Student: The target is flagellar protein FlbD from Micrococcales: MIVVTRLNGSGFAVNPDLVERIQETPDTTLIMVDGAKYIVRESMVEVIDRIAAYRARIVTMAYGTDSGNATGPQPTLAAVAPLHAAPAPRSIDGGR

The starting minibinder is: SSSSDISIKALIKLLAAFPLTFASIKTLIYAGKKQGISPEDVGKEMADVFKEIGKAKEMAKKMKEKAEKYGDKEVMEVYKYFMKNLS

Predicted complex (target, then binder):
């Protein structure tokens, strides 16, 4: 998850793995894989930088590259359910 | 010092655990640039990783769809060199 800021200043979490595309026209819009769109205050470069940092943190925690080696993977697939804790809320569902 | 502690290969391996999106390719290109790695070399590294894990054909199809759908110059270049190093 990364935290981004709506135009009204409220923060919200986005799963970067569900972001299909990022565009600036002129505001930064996150286009989700399901077609939902979120306009955010961050620039496209800032969002990309946050996604890259998020993924670097996951690699560090999962593989221990801080020790100088990527070791055997330890991401428990059982954690998939907790990652589901921040699904697309009703706000993008429109009626579901 | 010589670059970030996180190699581009490690980032690519993490990417393989999730569905490929256009934004994820752009993020990888950006991470590579911060480490002095060109989009061409990102594409080569992606080919190496996805061949190693046995998902090369699957990723080739998805990368083609993203590269052609959005027409992004850098994503096209990653795709080109991915395919070049895949076979």
């Amino acid at each position: 998850m990364i935290v981004v800021t709506r135009l009204n200043g409220s923060g919200f979490a986005v799963n970067p793995d569900l972001v299909e595309r990022i565009q600036e026209t002129p505001d930064t819009t996150l286009i989700m894989v399901d077609g939902a769109k979120y306009i955010v205050r961050e620039s496209m470069v800032e969002v990309i930088d946050r996604i890259a940092a998020y993924r670097a943190r996951i690699v560090t925690m999962a593989y221990g590259t801080d020790s100088g080696n990527a070791t055997g993977p330890q991401p428990t697939l059982a954690a998939v359910a907790p990652l589901h804790a921040a699904p697309a809320p009703r706000s993008i569902d429109g009626g579901r | 010092s010589s670059s970030s502690d996180i190699s581009i290969k490690a980032l690519i391996k993490l990417l393989a655990a999730f569905p490929l999106t256009f934004a994820s390719i752009k993020t990888l290109i950006y991470a590579g640039k911060k480490q002095g790695i060109s989009p061409e070399d990102v594409g080569k590294e992606m080919a190496d990783v996805f061949k190693e894990i046995g998902k090369a054909k699957e990723m080739a199809k998805k990368m083609k769809e993203k590269a052609e759908k959005y027409g992004d110059k850098e994503v096209m270049e990653v795709y080109k060199y991915f395919m070049k190093n895949l076979s």

Tutor: All structures and binding outcomes here are computed predictions, not measurements.

Student: The first step changes the binder's loop and helix 2, where neither old residue has a known partner. F18D+K34M: keep or toss, binding-wise?

Tutor: Toss; predicted binding worsens. Neither design docks reliably, so contacts cannot say why. The start remains the parent, our best design so far.

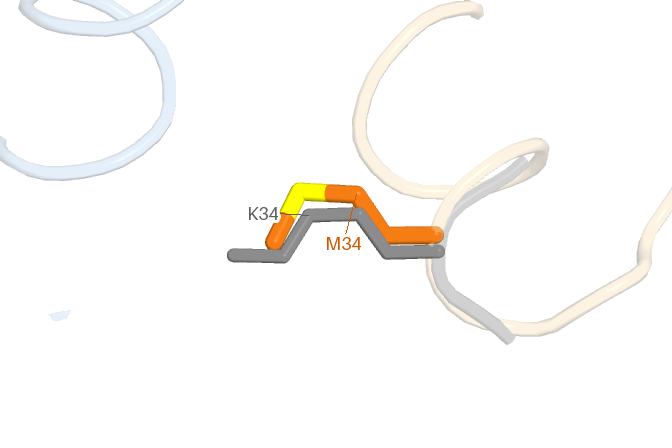
K34M is overlaid on the new pose, old side chain gray and new orange, with no target residue (otherwise blue) near enough to draw. The close-ups each come from a single predicted structure, whose polar contacts are dashed; the discussion ignores those that don't recur across predictions.

Student: Is binding lower or higher after I6T+F18D, in helix 1 and the loop?

Tutor: Lower, as modelled, still without a dependable pose. Both steps include F18D, but neither isolates it.

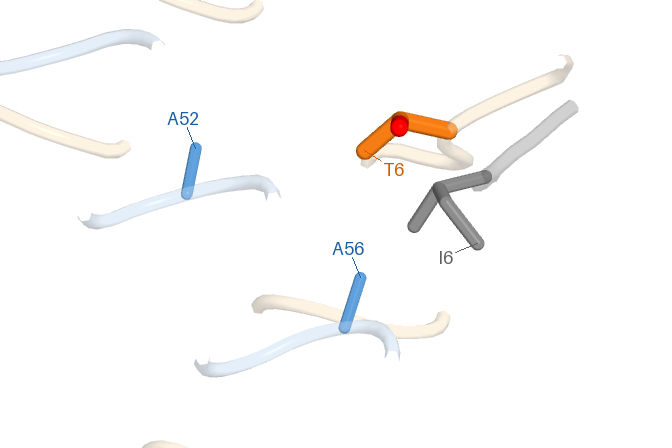
I6T is overlaid on the new pose beside target A52 and A56.

Student: What happens to binding with Y70E, in helix 4?

Tutor: It is predicted to deteriorate. An aromatic ring gives way to an acid, but no trustworthy contacts explain the loss.

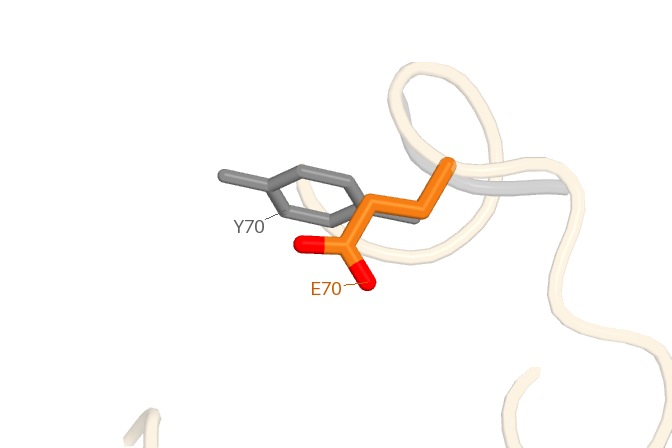
Y70E is overlaid on the new pose, with no target residue nearby.

Student: Does Y30H, in helix 2, raise, lower, or preserve binding?

Tutor: Lowers it, by prediction. Histidine is smaller and more polar, though where it sits against the target is uncertain.

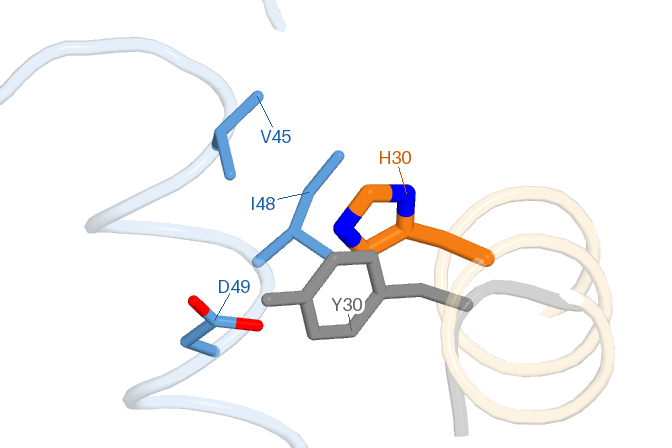
Y30H appears with target V45, I48 and D49.

Student: Evaluate L14Y+F22M, in helices 1 and 2: better binder, worse, or equivalent?

Tutor: About equivalent, as computed. Docking remains unresolved, and the parent stays.

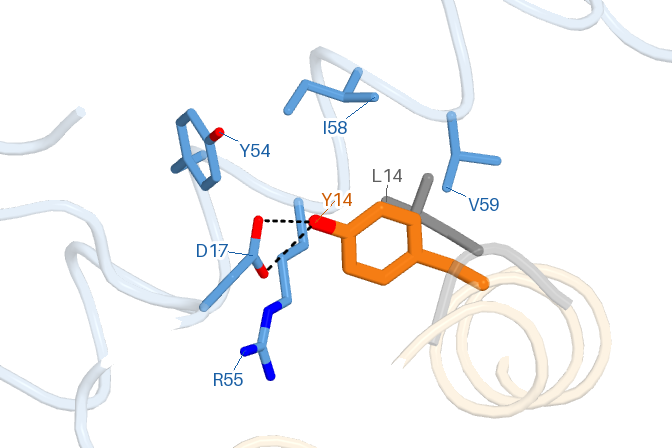
L14Y appears with target R55, I58 and V59.

Student: Consider T21I, in the loop. Does it raise, lower, or preserve binding?

Tutor: Lowers it, in the model. Isoleucine keeps threonine's branching but lacks its hydroxyl, which may matter, though neither pose is reliable.

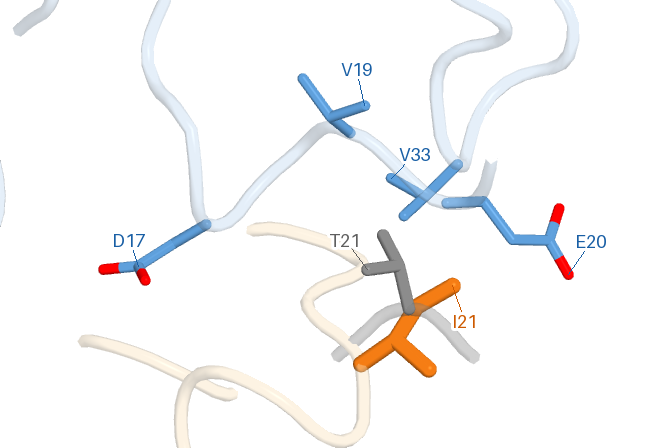
T21I appears with target D17, V19, E20 and V33.

Student: T21R+T27A, in the loop and helix 2: keep or toss?

Tutor: Toss; expected binding worsens. With two replacements and no settled pose, the cause is unclear.

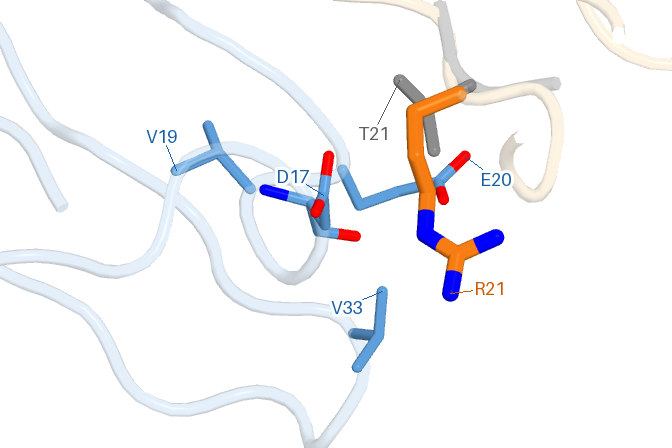
T21R is overlaid on the new pose near target V19 and E20.

Student: Is binding lower or higher after I6M+L14A, both in helix 1?

Tutor: Predicted lower. Alanine offers less hydrophobic surface than leucine, but the docking is too uncertain to blame that.

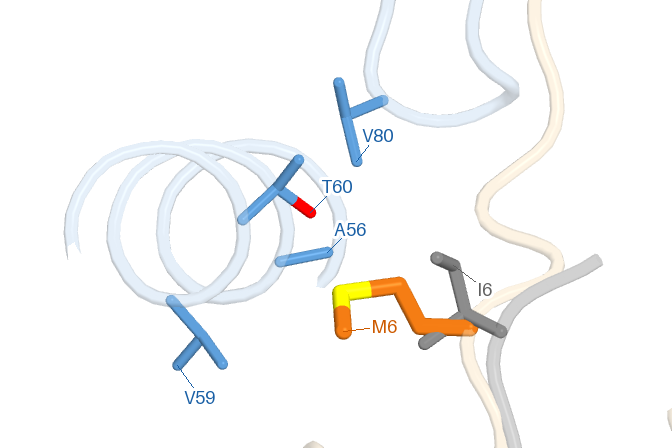
I6M is overlaid on the new pose near target A56, V59 and T60.

Student: What happens with F18K, replacing a loop phenylalanine that has no established contacts?

Tutor: Predicted binding improves, and this becomes the parent. A credible pose emerges, with binder K18 lying against target D17 and forming a salt bridge. Pairing opposite charges probably helps locate the binder.

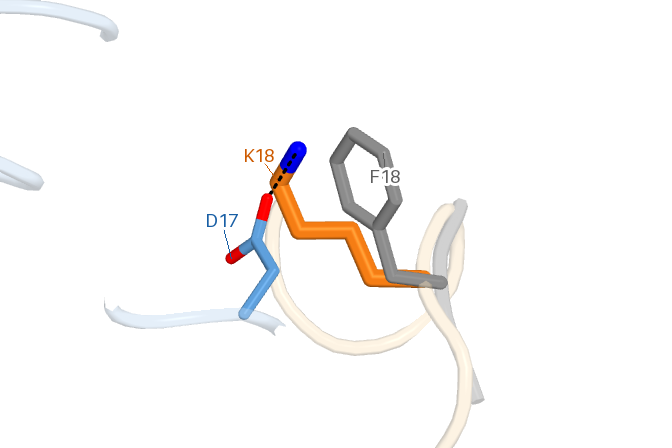
F18K is overlaid on the new pose beside target D17.

Student: Binder T21 now touches target V19 and E20, hydrogen-bonding to the V19 backbone, while binder K66, in helix 4, salt-bridges to E20. Does T21N+K66Y raise, lower, or preserve binding?

Tutor: Lowers it sharply, by prediction, and the defined pose is lost. Tyrosine lacks the positive charge, and asparagine may not reproduce threonine's bonding geometry. Either could be responsible.

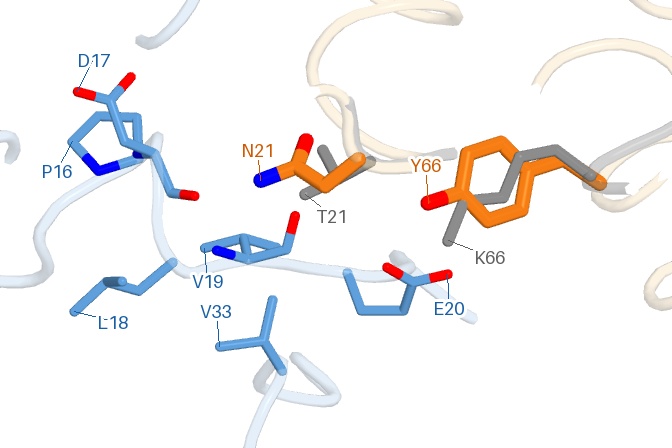
T21N+K66Y is overlaid on the parent's pose near target D17, V19 and E20.

Student: Evaluate S7E+K13R, at helix 1 positions with no lasting target contact: better, worse, or equivalent?

Tutor: A better binder, as modelled, so both carry forward. Binder E7 still has no steady partner, and R13 only grazes target Y63. The contacts hardly explain the gain.

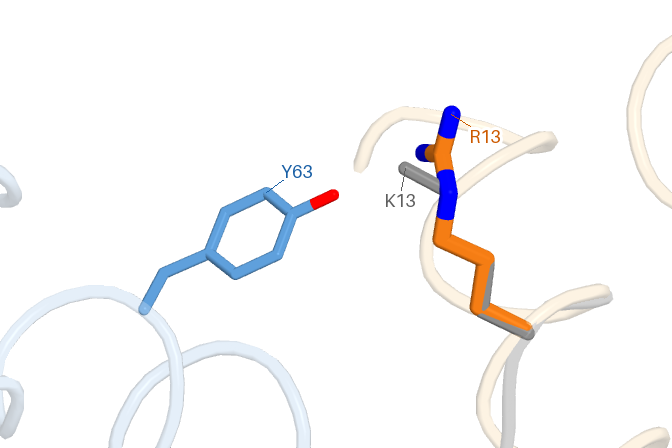
K13R is overlaid on the new pose beside target Y63.

Student: Consider Y30S. The tyrosine rests against target I48, D49 and A52 and hydrogen-bonds to D49. Is binding raised, lowered, or preserved?

Tutor: Greatly lowered, in the prediction, with no reliable docking left. Serine keeps a hydroxyl but probably cannot reach D49 or cover that target helix. The earlier histidine loss also fits a need for tyrosine's reach.

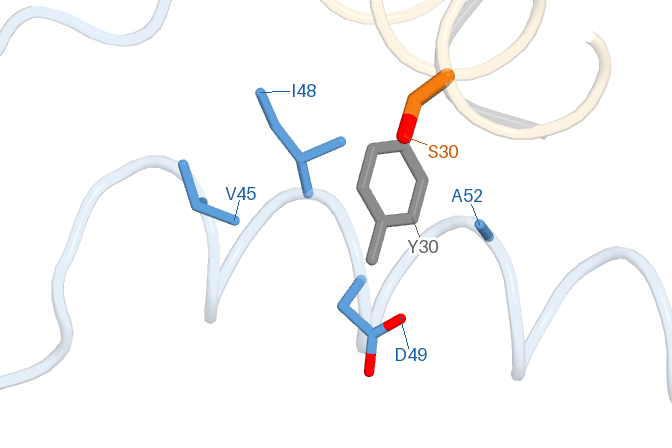
Y30S is overlaid on the parent's pose near target I48, D49 and A52.

Student: Binder I6 touches target A56, V59 and T60. Binder F22 leans on target R21 and shares a backbone hydrogen bond with E20. I6V+F22L: keep or toss?

Tutor: Keep; computed binding improves, giving a new parent. Binder V6 just brushes target Y63, L22 retains both interactions, and binder Y70 gains contact with target E20. Position 22 apparently needs no ring, which suits a bond made through the backbone, but neither replacement can take sole credit.

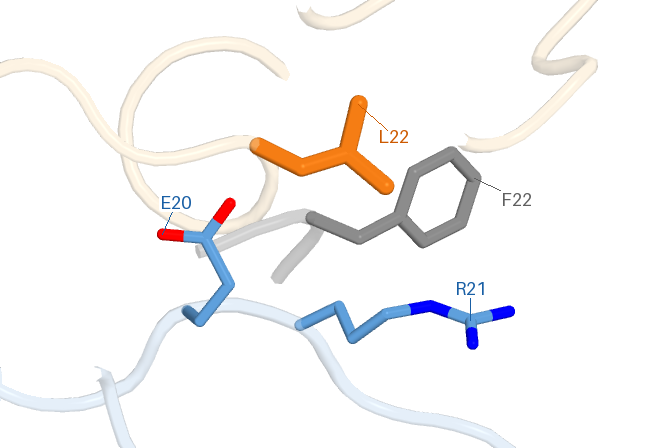
F22L appears with target E20 and R21.

Student: Binder S2, in a loop, has no steady partner; Y70 hydrogen-bonds to target E20 and lies against E20 and R21. Is binding lower or higher after S2N+Y70E?

Tutor: Far lower, as predicted. Binder N2 stays unengaged and E70 scarcely reaches target R21, although binder L15 gains contact with target R55. Losing the ring and putting an acid near E20 is the likely cost, and Y70E alone also hurts the starting design.

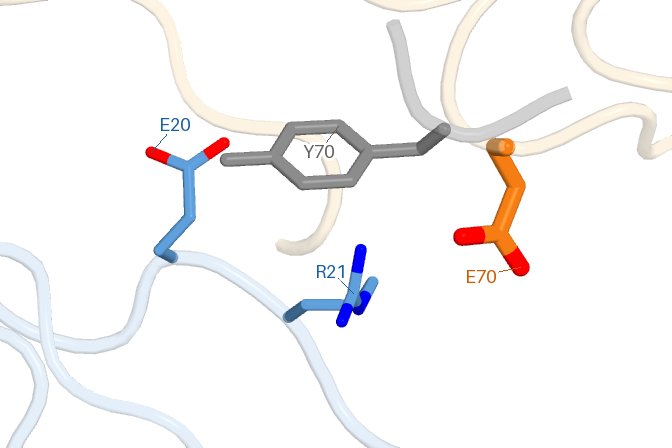
Y70E appears with target E20 and R21.

Student: Binder L14 nestles against target R55, I58 and V59, and binder K66 pairs with target E20. What happens with L14E+K66V?

Tutor: Modelled binding deteriorates. Binder E14 salt-bridges to R55 and touches V59, but V66 loses E20. The pose shifts, separating binder A10 from target V59 and loosening binder T21's packing against target V19. The new bridge apparently cannot repay those losses.

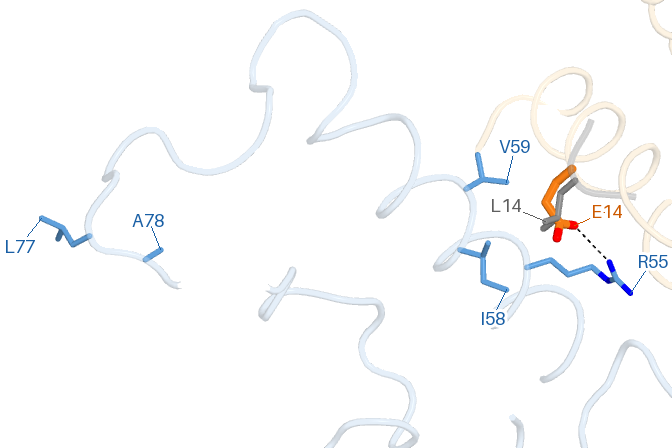
L14E appears with target R55, I58 and V59.

Student: Binder K18 holds its salt bridge with target D17. Does K18W raise, lower, or preserve binding?

Tutor: Lowers it steeply, as computed. Tryptophan still touches D17, but the bridge disappears and the binder moves. With phenylalanine also inferior, and both aspartate variants losing, positive charge seems to matter more than bulk.

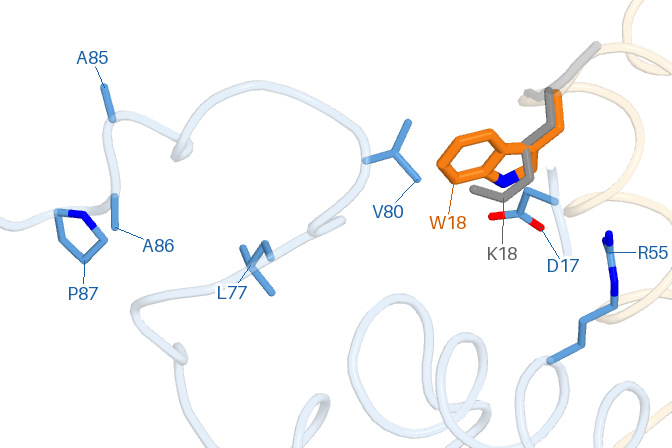
K18W appears with target residues including D17 and R55.

Student: Evaluate L14H, replacing only the leucine against target R55, I58 and V59: better, worse, or equivalent?

Tutor: A much worse binder, by prediction. Histidine keeps only V59. In the shifted pose, binder A10 loses that same valine while binder L15 meets target R55. A polar ring probably fits this largely hydrophobic patch poorly.

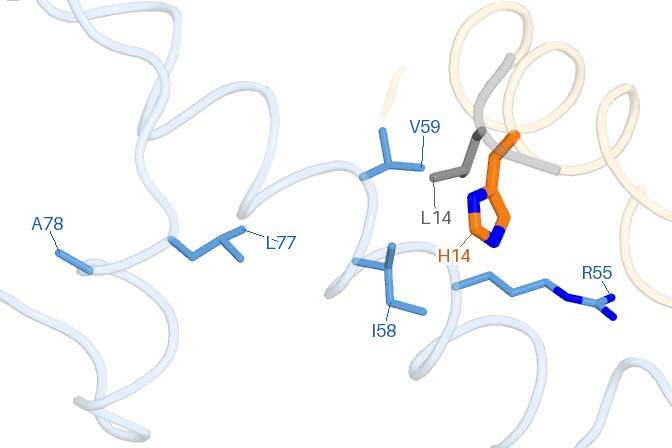
L14H appears with target R55, I58 and V59.

Student: Which design comes out best overall?

Tutor: The parent carrying I6V+S7E+K13R+F18K+F22L, which has a confidently modelled interface and far better predicted binding than the start: SSSSDVEIKALIRLLAAKPLTLASIKTLIYAGKKQGISPEDVGKEMADVFKEIGKAKEMAKKMKEKAEKYGDKEVMEVYKYFMKNLS

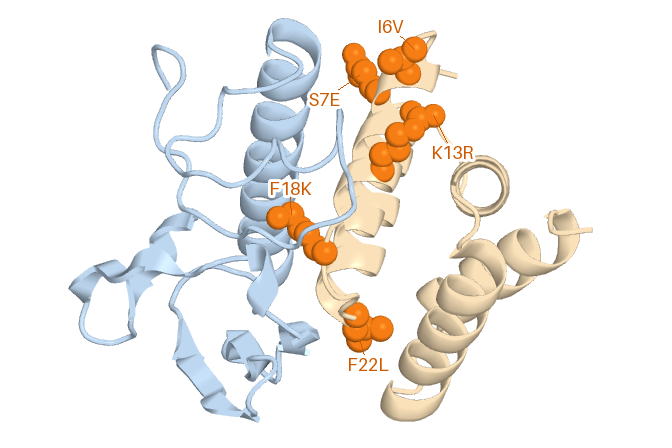
The final complex shows the target pale blue, the binder pale orange, and side chains changed from the start as orange spheres.

Student: What does this target want from a binder?

Tutor: The predictions favor lysines at binder positions 18 and 66, facing target D17 and E20. Binder T21 supplies a small hydrogen-bonding side chain for the target V19 backbone. Binder L22 and A23 bond backbone to backbone with target E20, and leucine suffices at 22.

They also favor tyrosines at binder positions 30 and 70, combining broad packing with hydrogen bonds to target D49 and E20, respectively. Nonpolar binder A10, L11 and L14 cover the target helix around R55, I58 and V59, while binder T27 meets target I51 and A52.

They argue against aromatics at binder position 18, smaller residues at 30, an acid at 70 and histidine at 14. Every variant replacing binder T21 or K66 also fares worse, though K66 is never changed alone.